The target is an HTH cro/C1-type domain-containing protein from Bacteroidota.

Target sequence: MSTNVIKKNKTKQIRLDICSQFSRVCNMDDIDLFKKNLGKRIAQLREERGLTQPNLGALINKDFQSISRIENGHVNASGYILKQIADALKVSMNDLFDFDSTID

Starting nanobody, numbered sequentially along the chain: QVQLVESGGGLVQAGGSLRLSCAASGSTSSIYLMGWYRQAPGKQREVVATSTIEGFTNYADSVKGRFTISRDNDKNTVDLQMNNLKPEDTADYYCRALLLRSGRRADRYWGQGTQVTVSS

Backbone model:
């Protein structure tokens, strides 16, 4: 009942514990959001071009599981891999990071 | 800037075949993807088959093994060979082109459509 329920106590107790580890946990929230937004953007650009994940992987010499992990926000892809993706999708790096242009 | 003209639609009995053709004209040098989409009455438009400039082809699961897309980059045409047609293939079929221009925007063009009716 005690510590786990106190963690359920929820937002205040959990935030205090997280902020005591702030450099790691608050950065992780930002990193998780970045990875998810980047993954969605890559999937959007890929699908707009009629490419499957295996197709995109073939263009950059990666298997589709690597593309899937990136698109699902599970990994923080290296700058080199992101450059290869941008080139394969025929967009600039600025376009790749433009998470708010989903309407286009 | 790009016009798409479809042909080849019509009425066919189930089990039959049709070949759709689409020709692009105008400023065609930037065409990246050509493909076929369809819309049955009361349904959303859905992808049937696509072909990219790199030569990737992709098919809806419902048509795999029955339909074959082919693309001629020199003539800027895309054809759809439809075999073993079923009544559920009845729809308006639309040609689509996607152009990747310099800059960030992809331009999308549609043909006017051609009707395919498959009778039982």
């Amino acid at each position: 009942m005690s510590t786990n329920v106190i963690k359920k106590n929820k937002t205040k107790q959990i935030r205090l514990d997280i902020c005591s580890q702030f450099s790691r946990v608050c950065n992780m929230d930002d990193i998780d959001l970045f990875k998810k937004n980047l993954g969605k953007r890559i999937a959007q650009l890929r699908e707009e071009r009629g490419l499957t994940q295996p197709n995109l992987g073939a263009l950059i010499n990666k298997d589709f599981q690597s593309i899937s992990r990136i698109e699902n926000g599970h990994v923080n892809a290296s700058g080199y891999i992101l450059k290869q993706i941008a080139d394969a999708l025929k967009v600039s790096m600025n376009d790749l990071f433009d998470f708010d242009s989903t309407i286009d | 800037q790009v016009q798409l003209v479809e042909s080849g639609g019509g009425l066919v009995q189930a089990g039959g075949s049709l070949r759709l053709s689409c020709a692009a004209s105008g400023s065609t040098s930037s065409i990246y993807l050509m493909g076929w989409y369809r819309q049955a009455p009361g349904k959303q438009r859905e992808v049937v088959a696509t072909s990219t400039i790199e030569g990737f082809t992709n098919y809806a699961d419902s048509v795999k093994g029955r339909f074959t897309i082919s693309r001629d980059n020199d003539k800027n045409t895309v054809d759809l060979q439809m075999n073993n047609l079923k009544p559920e293939d009845t729809a308006d079929y639309y040609c689509r082109a996607l152009l990747l221009r310099s800059g960030r925007r992809a331009d999308r063009y549609w043909g006017q459509g051609t009707q395919v009716t498959v009778s039982s």

Every structure and outcome here is a computed prediction, not a laboratory measurement.

## Candidate 1

Does L33A, in CDR1, tighten or loosen the modelled complex?

Prediction: It tightens it greatly. Leu33 only grazes target Arg49 and Gly50, and Ala33 just brushes Arg49. The gains lie elsewhere: binder Thr50 now rests on target Gly50 and hydrogen-bonds to its backbone, while binder Arg96 bonds to the backbone of target Glu48. The smaller side chain probably lets these neighbors approach. This becomes the running best.

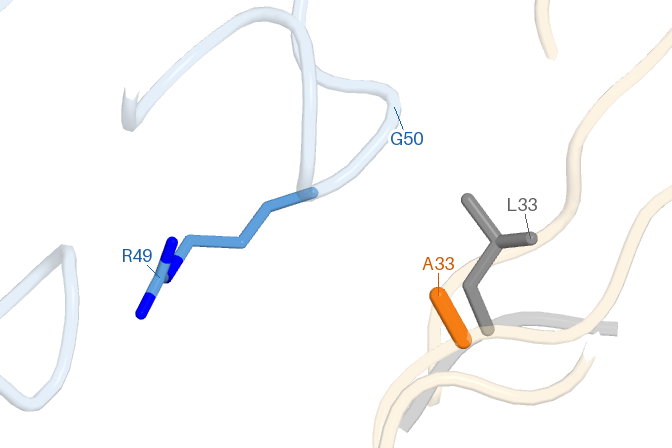
L33A beside target Arg49 and Gly50, with the old side chain gray, the new one orange and target residues blue. In every panel, a dashed line is a polar contact in that particular model; some don't hold up in repeat predictions, and the text doesn't count them.

## Candidate 2

Is binding preserved with Y32W+R96G+R108Y, in CDR1 and CDR3?

Prediction: No, it is expected to fall sharply. In the running best, Tyr32 lies against target Arg49 and Lys90, Arg96 bonds to the backbone of target Glu48, and Arg108 forms a salt bridge with Glu48 while touching target Ile103 and Asp104. The variant cannot be placed reliably. Losing the arginines around Glu48 may matter, but no change is isolated.

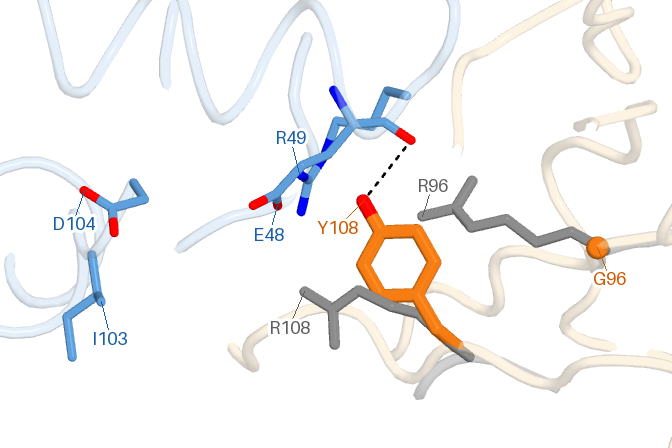
R108Y and R96G with target Glu48, Arg49, Ile103 and Asp104.

## Candidate 3

If T52D is introduced in CDR2, does binding go down?

Prediction: Yes, computed binding drops steeply. Binder Thr52 only skims target Arg49, Gly50 and Leu51, yet with aspartate no dependable arrangement emerges. A carboxylate here may be partly shielded from water without a good partner to compensate.

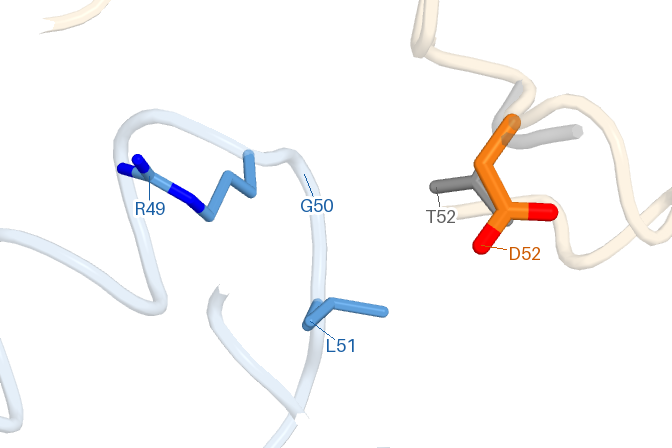
T52D, overlaid on the earlier pose, near target Arg49, Gly50 and Leu51.

## Candidate 4

Does L100Y, in CDR3, make the modelled complex tighter or looser?

Prediction: Much looser. Leu100 leans on target Arg49 and Lys90, whose long side chains offer hydrocarbon surface below their charged tips. The tyrosine variant has no trustworthy placement, perhaps because its rigid ring is too large for this spot.

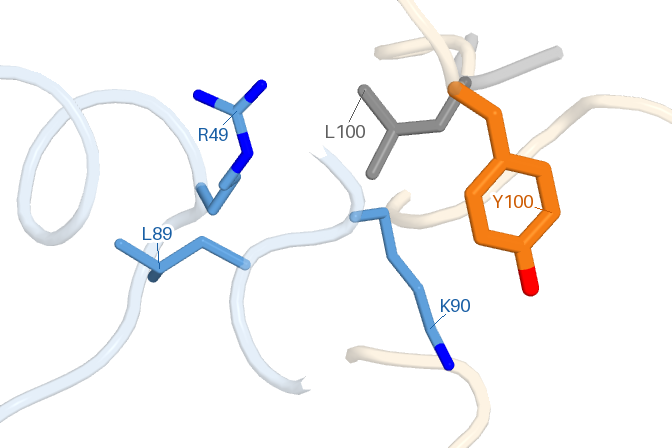
L100Y with target Arg49, Leu89 and Lys90.

## Candidate 5

Is binding preserved in the L100I variant?

Prediction: Preserved and improved, in the model. Leu100 touches target Arg49 and Lys90, whereas Ile100 keeps only Lys90, and binder Arg105 now settles against target Asp95. Isoleucine is similarly hydrophobic but branches closer to the backbone, which may favor a better CDR3 shape. The running best is now L33A+L100I.

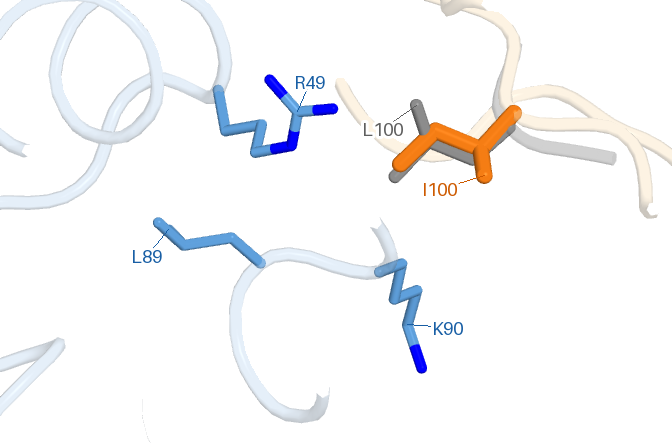
L100I with target Arg49, Leu89 and Lys90.

## Candidate 6

Does binding go down with T50R+N58Y+R96H, in CDR2 and CDR3?

Prediction: Yes, it is expected to drop a long way. Binder Thr50 and Asn58 hydrogen-bond to the backbone of target Gly50, Asn58 also bonds to target Asn55, and binder Arg96 reaches the backbone of target Glu48. The variant's position is uncertain. Arginine and tyrosine may crowd the Gly50 loop, and histidine may be too short, but these effects cannot be separated.

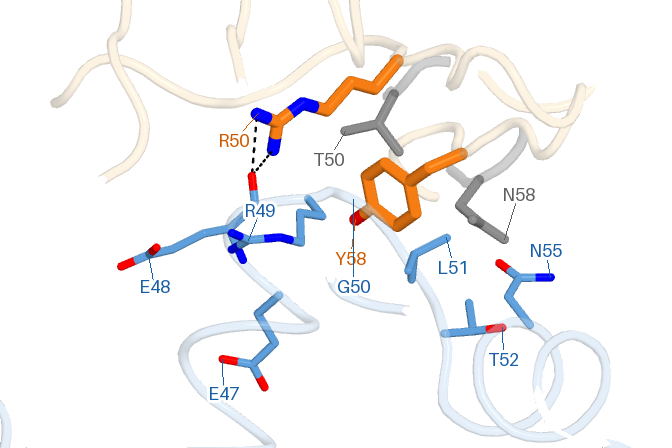
N58Y and T50R around target Glu48, Gly50, Thr52 and Asn55.

## Candidate 7

In the model, does F56S, in CDR2, tighten or loosen the complex?

Prediction: It loosens it severely. Phe56 covers target Leu51, Asn55 and Leu59, a largely hydrophobic patch well suited to an aromatic ring. With serine, no convincing complex forms. A small polar side chain presumably leaves the leucines uncovered.

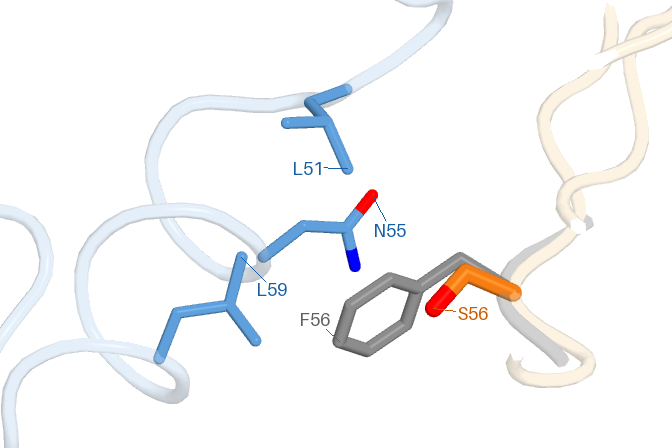
F56S, overlaid on the earlier pose, with target Leu51, Asn55 and Leu59.

## Candidate 8

Is binding preserved with I100D, in CDR3?

Prediction: No, modelled binding is greatly reduced. Like isoleucine, Asp100 touches target Lys90, but it forms no salt bridge despite the opposite charges. The binder shifts, and its Arg105 loses both packing and a salt bridge with target Asp95. Position 100 seems to need a match for the lysine's hydrocarbon stem more than for its charge.

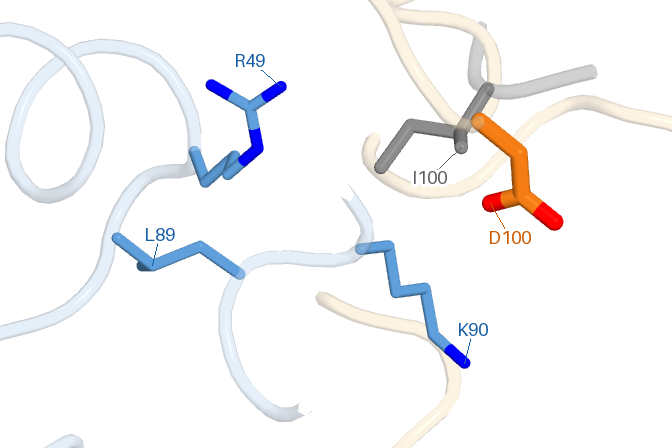
I100D with target Arg49, Leu89 and Lys90.

## Candidate 9

If Y32L is introduced in CDR1, does binding go down?

Prediction: Yes, computed binding falls heavily. Tyr32 spans target Arg49 and Lys90, while Leu32 meets only Lys90. The binder moves, bringing its Thr52 against target Leu51 and its Glu54 against target Leu59 and into a salt bridge with Lys90, but binder Arg105 leaves target Asp95. The new contacts apparently cannot replace a ring that helps set the binder's orientation.

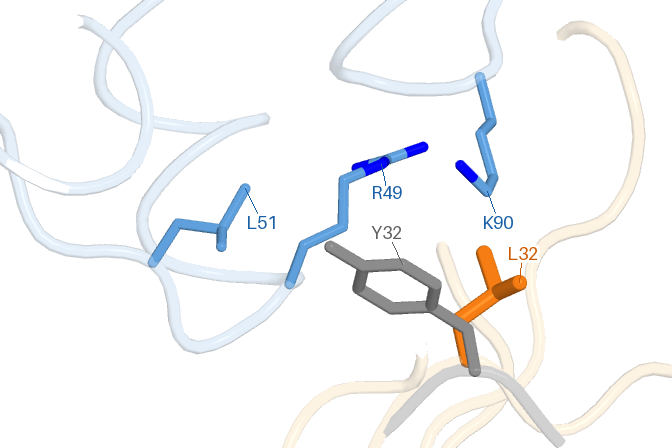
Y32L with target Arg49, Leu51 and Lys90.

## Candidate 10

Does T50Q, in CDR2, tighten or loosen the computed complex?

Prediction: It loosens it substantially. Thr50 sits against target Gly50 and hydrogen-bonds to its backbone, whereas Gln50 merely brushes target Arg49 and Gly50. Binder Arg105 also loses its salt bridges to target Asp95 and Asp98. Glutamine can form hydrogen bonds too, but is probably too long for this close approach.

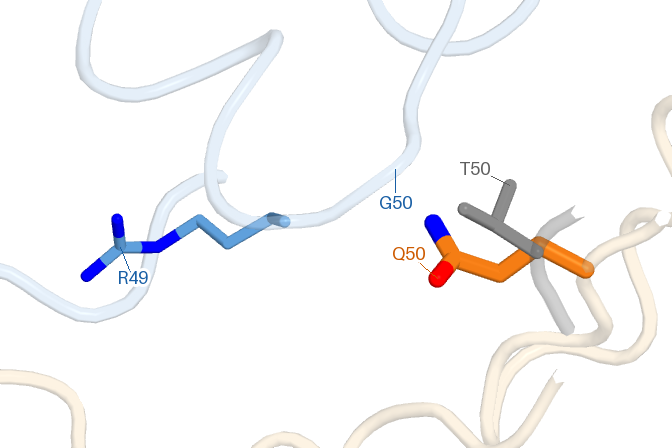
T50Q with target Arg49 and Gly50.

## Candidate 11

Is binding preserved with T50N+N58L+R105Y, in CDR2 and CDR3?

Prediction: No, it is expected to be far weaker. Binder Thr50 and Asn58 hold the backbone of target Gly50, while binder Arg105 pairs with target Asp95 and Asp98. Leucine has no side-chain hydrogen bonding, tyrosine has no positive charge, and asparagine differs from threonine in reach. Any of these could contribute, and the variant's contacts are too uncertain to say which.

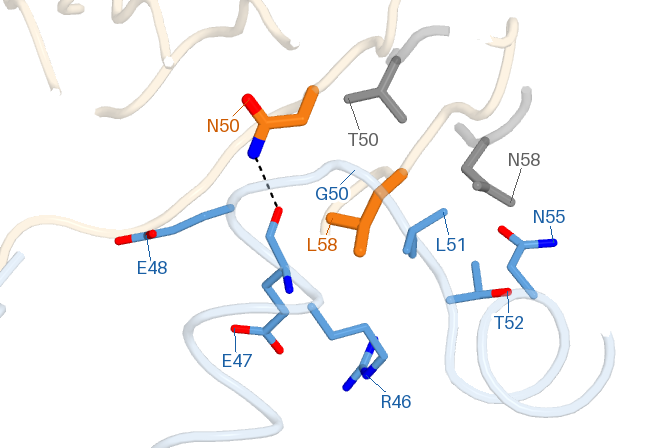
N58L and T50N near target Gly50, Leu51, Thr52 and Asn55.

## Candidate 12

Does introducing F56G in CDR2 lower binding?

Prediction: Yes, modelled binding plunges. Glycine removes the ring that lies on target Leu51, Asn55 and Leu59, and the binder finds no reliable position. Since serine fares similarly, lost hydrophobic coverage is the likely shared cause.

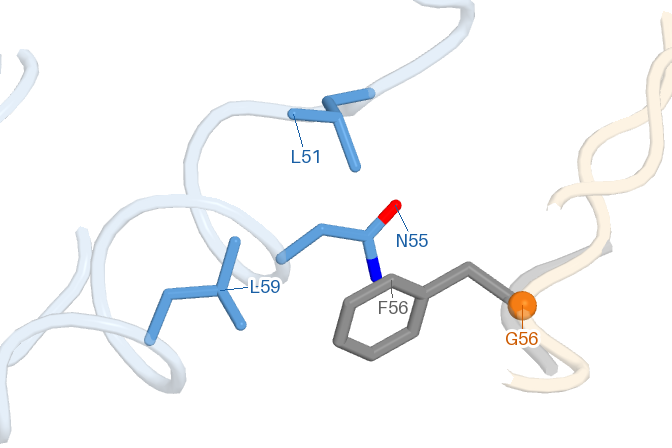
F56G, overlaid on the earlier pose, with target Leu51, Asn55 and Leu59.

## Candidate 13

Is the modelled complex tighter or looser with Y32V, in CDR1?

Prediction: Far looser. Val32 keeps tyrosine's contact with target Arg49 but loses Lys90. As the binder shifts, its Glu54 pairs with Lys90 and its Phe56 reaches target Ala58, but its Thr50 and Asn58 lose their bonds to target Gly50. Neither valine nor leucine spans both basic residues, suggesting that tyrosine's breadth matters.

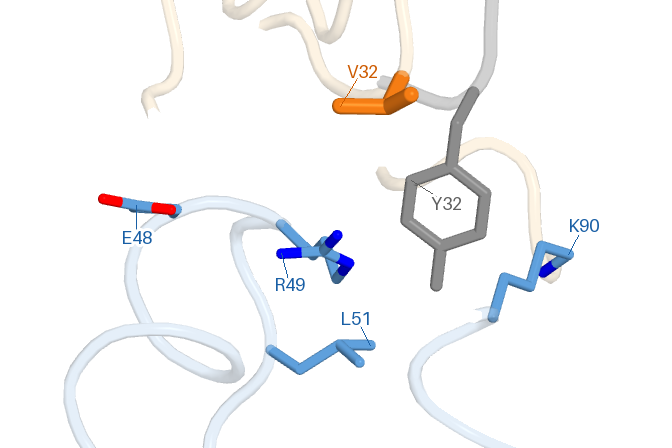
Y32V with target Glu48, Arg49, Leu51 and Lys90.

## Candidate 14

Does binding hold up with N58L+R96T+R105A, in CDR2 and CDR3?

Prediction: No, computed binding is much reduced. The changes remove the Asn58 amide that bonds to target Gly50 and Asn55, the long Arg96 side chain near target Glu48, and the Arg105 charge facing target Asp95 and Asp98. No clear binding arrangement remains. Lost polar contacts are a plausible cause, though no single change can be blamed.

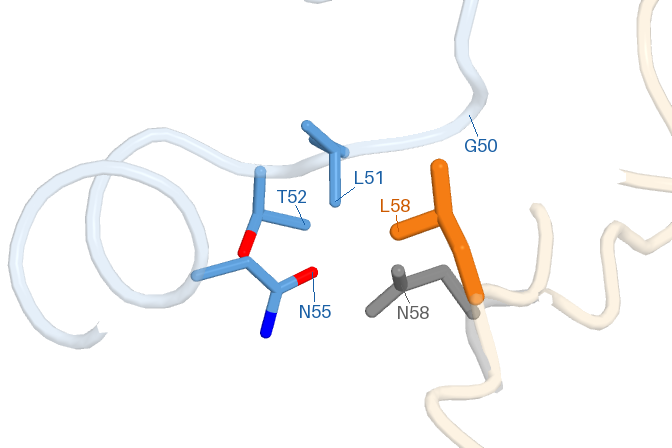
N58L, overlaid on the earlier pose, with target Gly50, Leu51, Thr52 and Asn55.

## Candidate 15

If L98P is introduced in CDR3, does binding go down?

Prediction: Yes, a large drop is expected. Leu98 rests against target Glu48 and Arg49, and the proline variant cannot be positioned with confidence. Proline has less reach, lacks a backbone NH and restricts the chain, so it may both lose that packing and distort the loop.

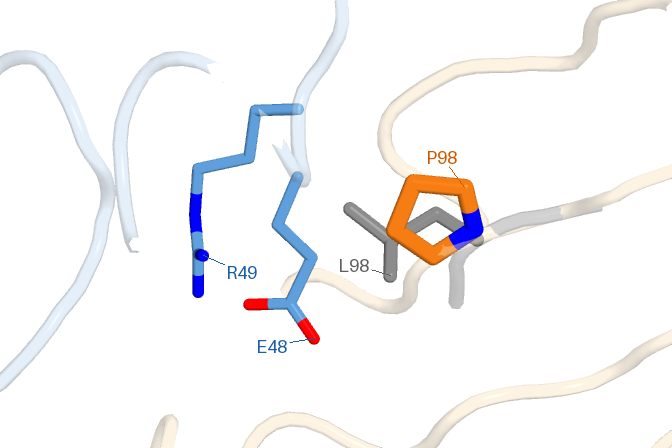
L98P with target Glu48 and Arg49.

## Candidate 16

Does T28S+N58T+I100L, with a change in each CDR, tighten or loosen the modelled complex?

Prediction: It loosens it greatly. Position 28 has no lasting target contact before or after. Thr58 keeps asparagine's contacts with target Gly50 and Thr52 but loses the hydrogen bond to target Asn55. Leu100 still touches target Lys90. Elsewhere, binder Thr50 loses its bond to Gly50, and binder Arg105 its packing on target Asp95. Undoing the gain of candidate 5 probably contributes, but the share due to N58T is unknown.

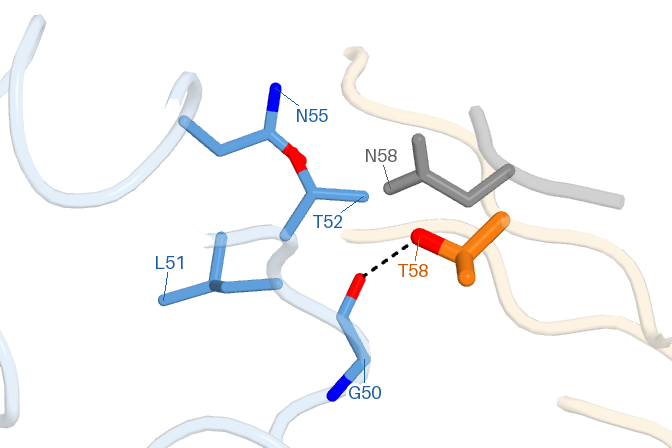
N58T with target Gly50, Leu51, Thr52 and Asn55.

## Candidate 17

Is binding preserved with I53S+T57I+R101G, in CDR2 and CDR3?

Prediction: Yes, and modelled binding improves. None of these positions contacts the target consistently, before or after. Binder Glu54 now touches target Leu59, and binder Arg104 gains a salt bridge with target Asp87 and packing against target Lys90. Binder Arg105 gives up target Asp95 but escapes the like charge of target Arg41. The effect appears indirect, and the contacts do not reveal which change is responsible. All three are carried forward.

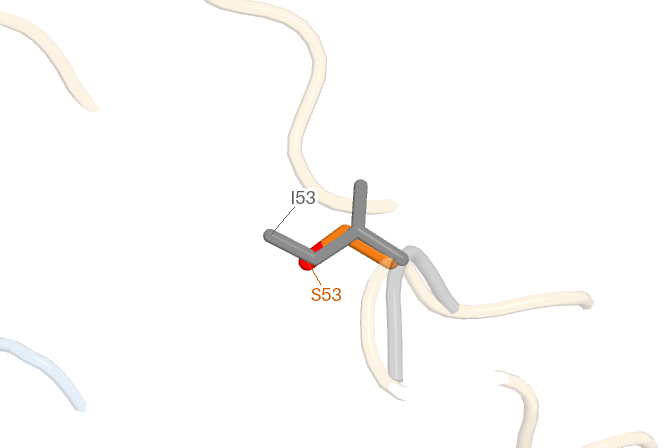
I53S, with no target residue close enough to be drawn.

## The final design

Candidate 17 is the best overall. It carries L33A+I53S+T57I+L100I+R101G and is predicted to bind far better than the starting nanobody, with a confidently modelled interface.

Final sequence: QVQLVESGGGLVQAGGSLRLSCAASGSTSSIYAMGWYRQAPGKQREVVATSTSEGFINYADSVKGRFTISRDNDKNTVDLQMNNLKPEDTADYYCRALLIGSGRRADRYWGQGTQVTVSS

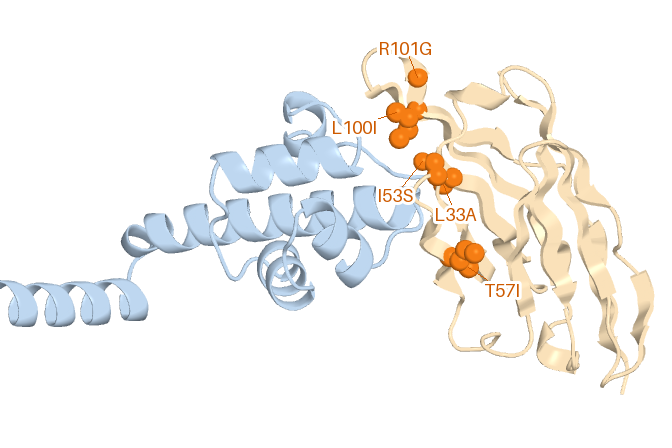
The whole final complex, with the target pale blue, the binder pale orange and side chains that differ from the start as orange spheres.

## What this target wants

The predictions favor a close polar fit to the target backbone from Glu48 to Gly50. Binder Thr50 and Asn58 supply short hydrogen-bonding side chains, Arg96 supplies a long reach, and a small Ala33 seems to give them room.

Around that center, they favor aromatic and hydrophobic packing: binder Phe56 over target Leu51 and Leu59, Tyr32 across target Arg49 and Lys90, Leu98 against target Glu48 and Arg49, and Ile100 on target Lys90. Arginines meet the acidic residues, with binder Arg108 pairing with target Glu48 and Asp104, and binder Arg104 with target Asp87. The case for the arginines and Asn58 is less direct, since none is changed alone.

The predictions disfavor shrinking the binder's rings at 32 and 56, lengthening the side chain at 50, aspartate at 52 or 100, tyrosine at 100 and proline at 98. The computed gains come from trimming, subtly reshaping or changing residues around the main contacts while leaving the central hydrogen bonds and rings in place.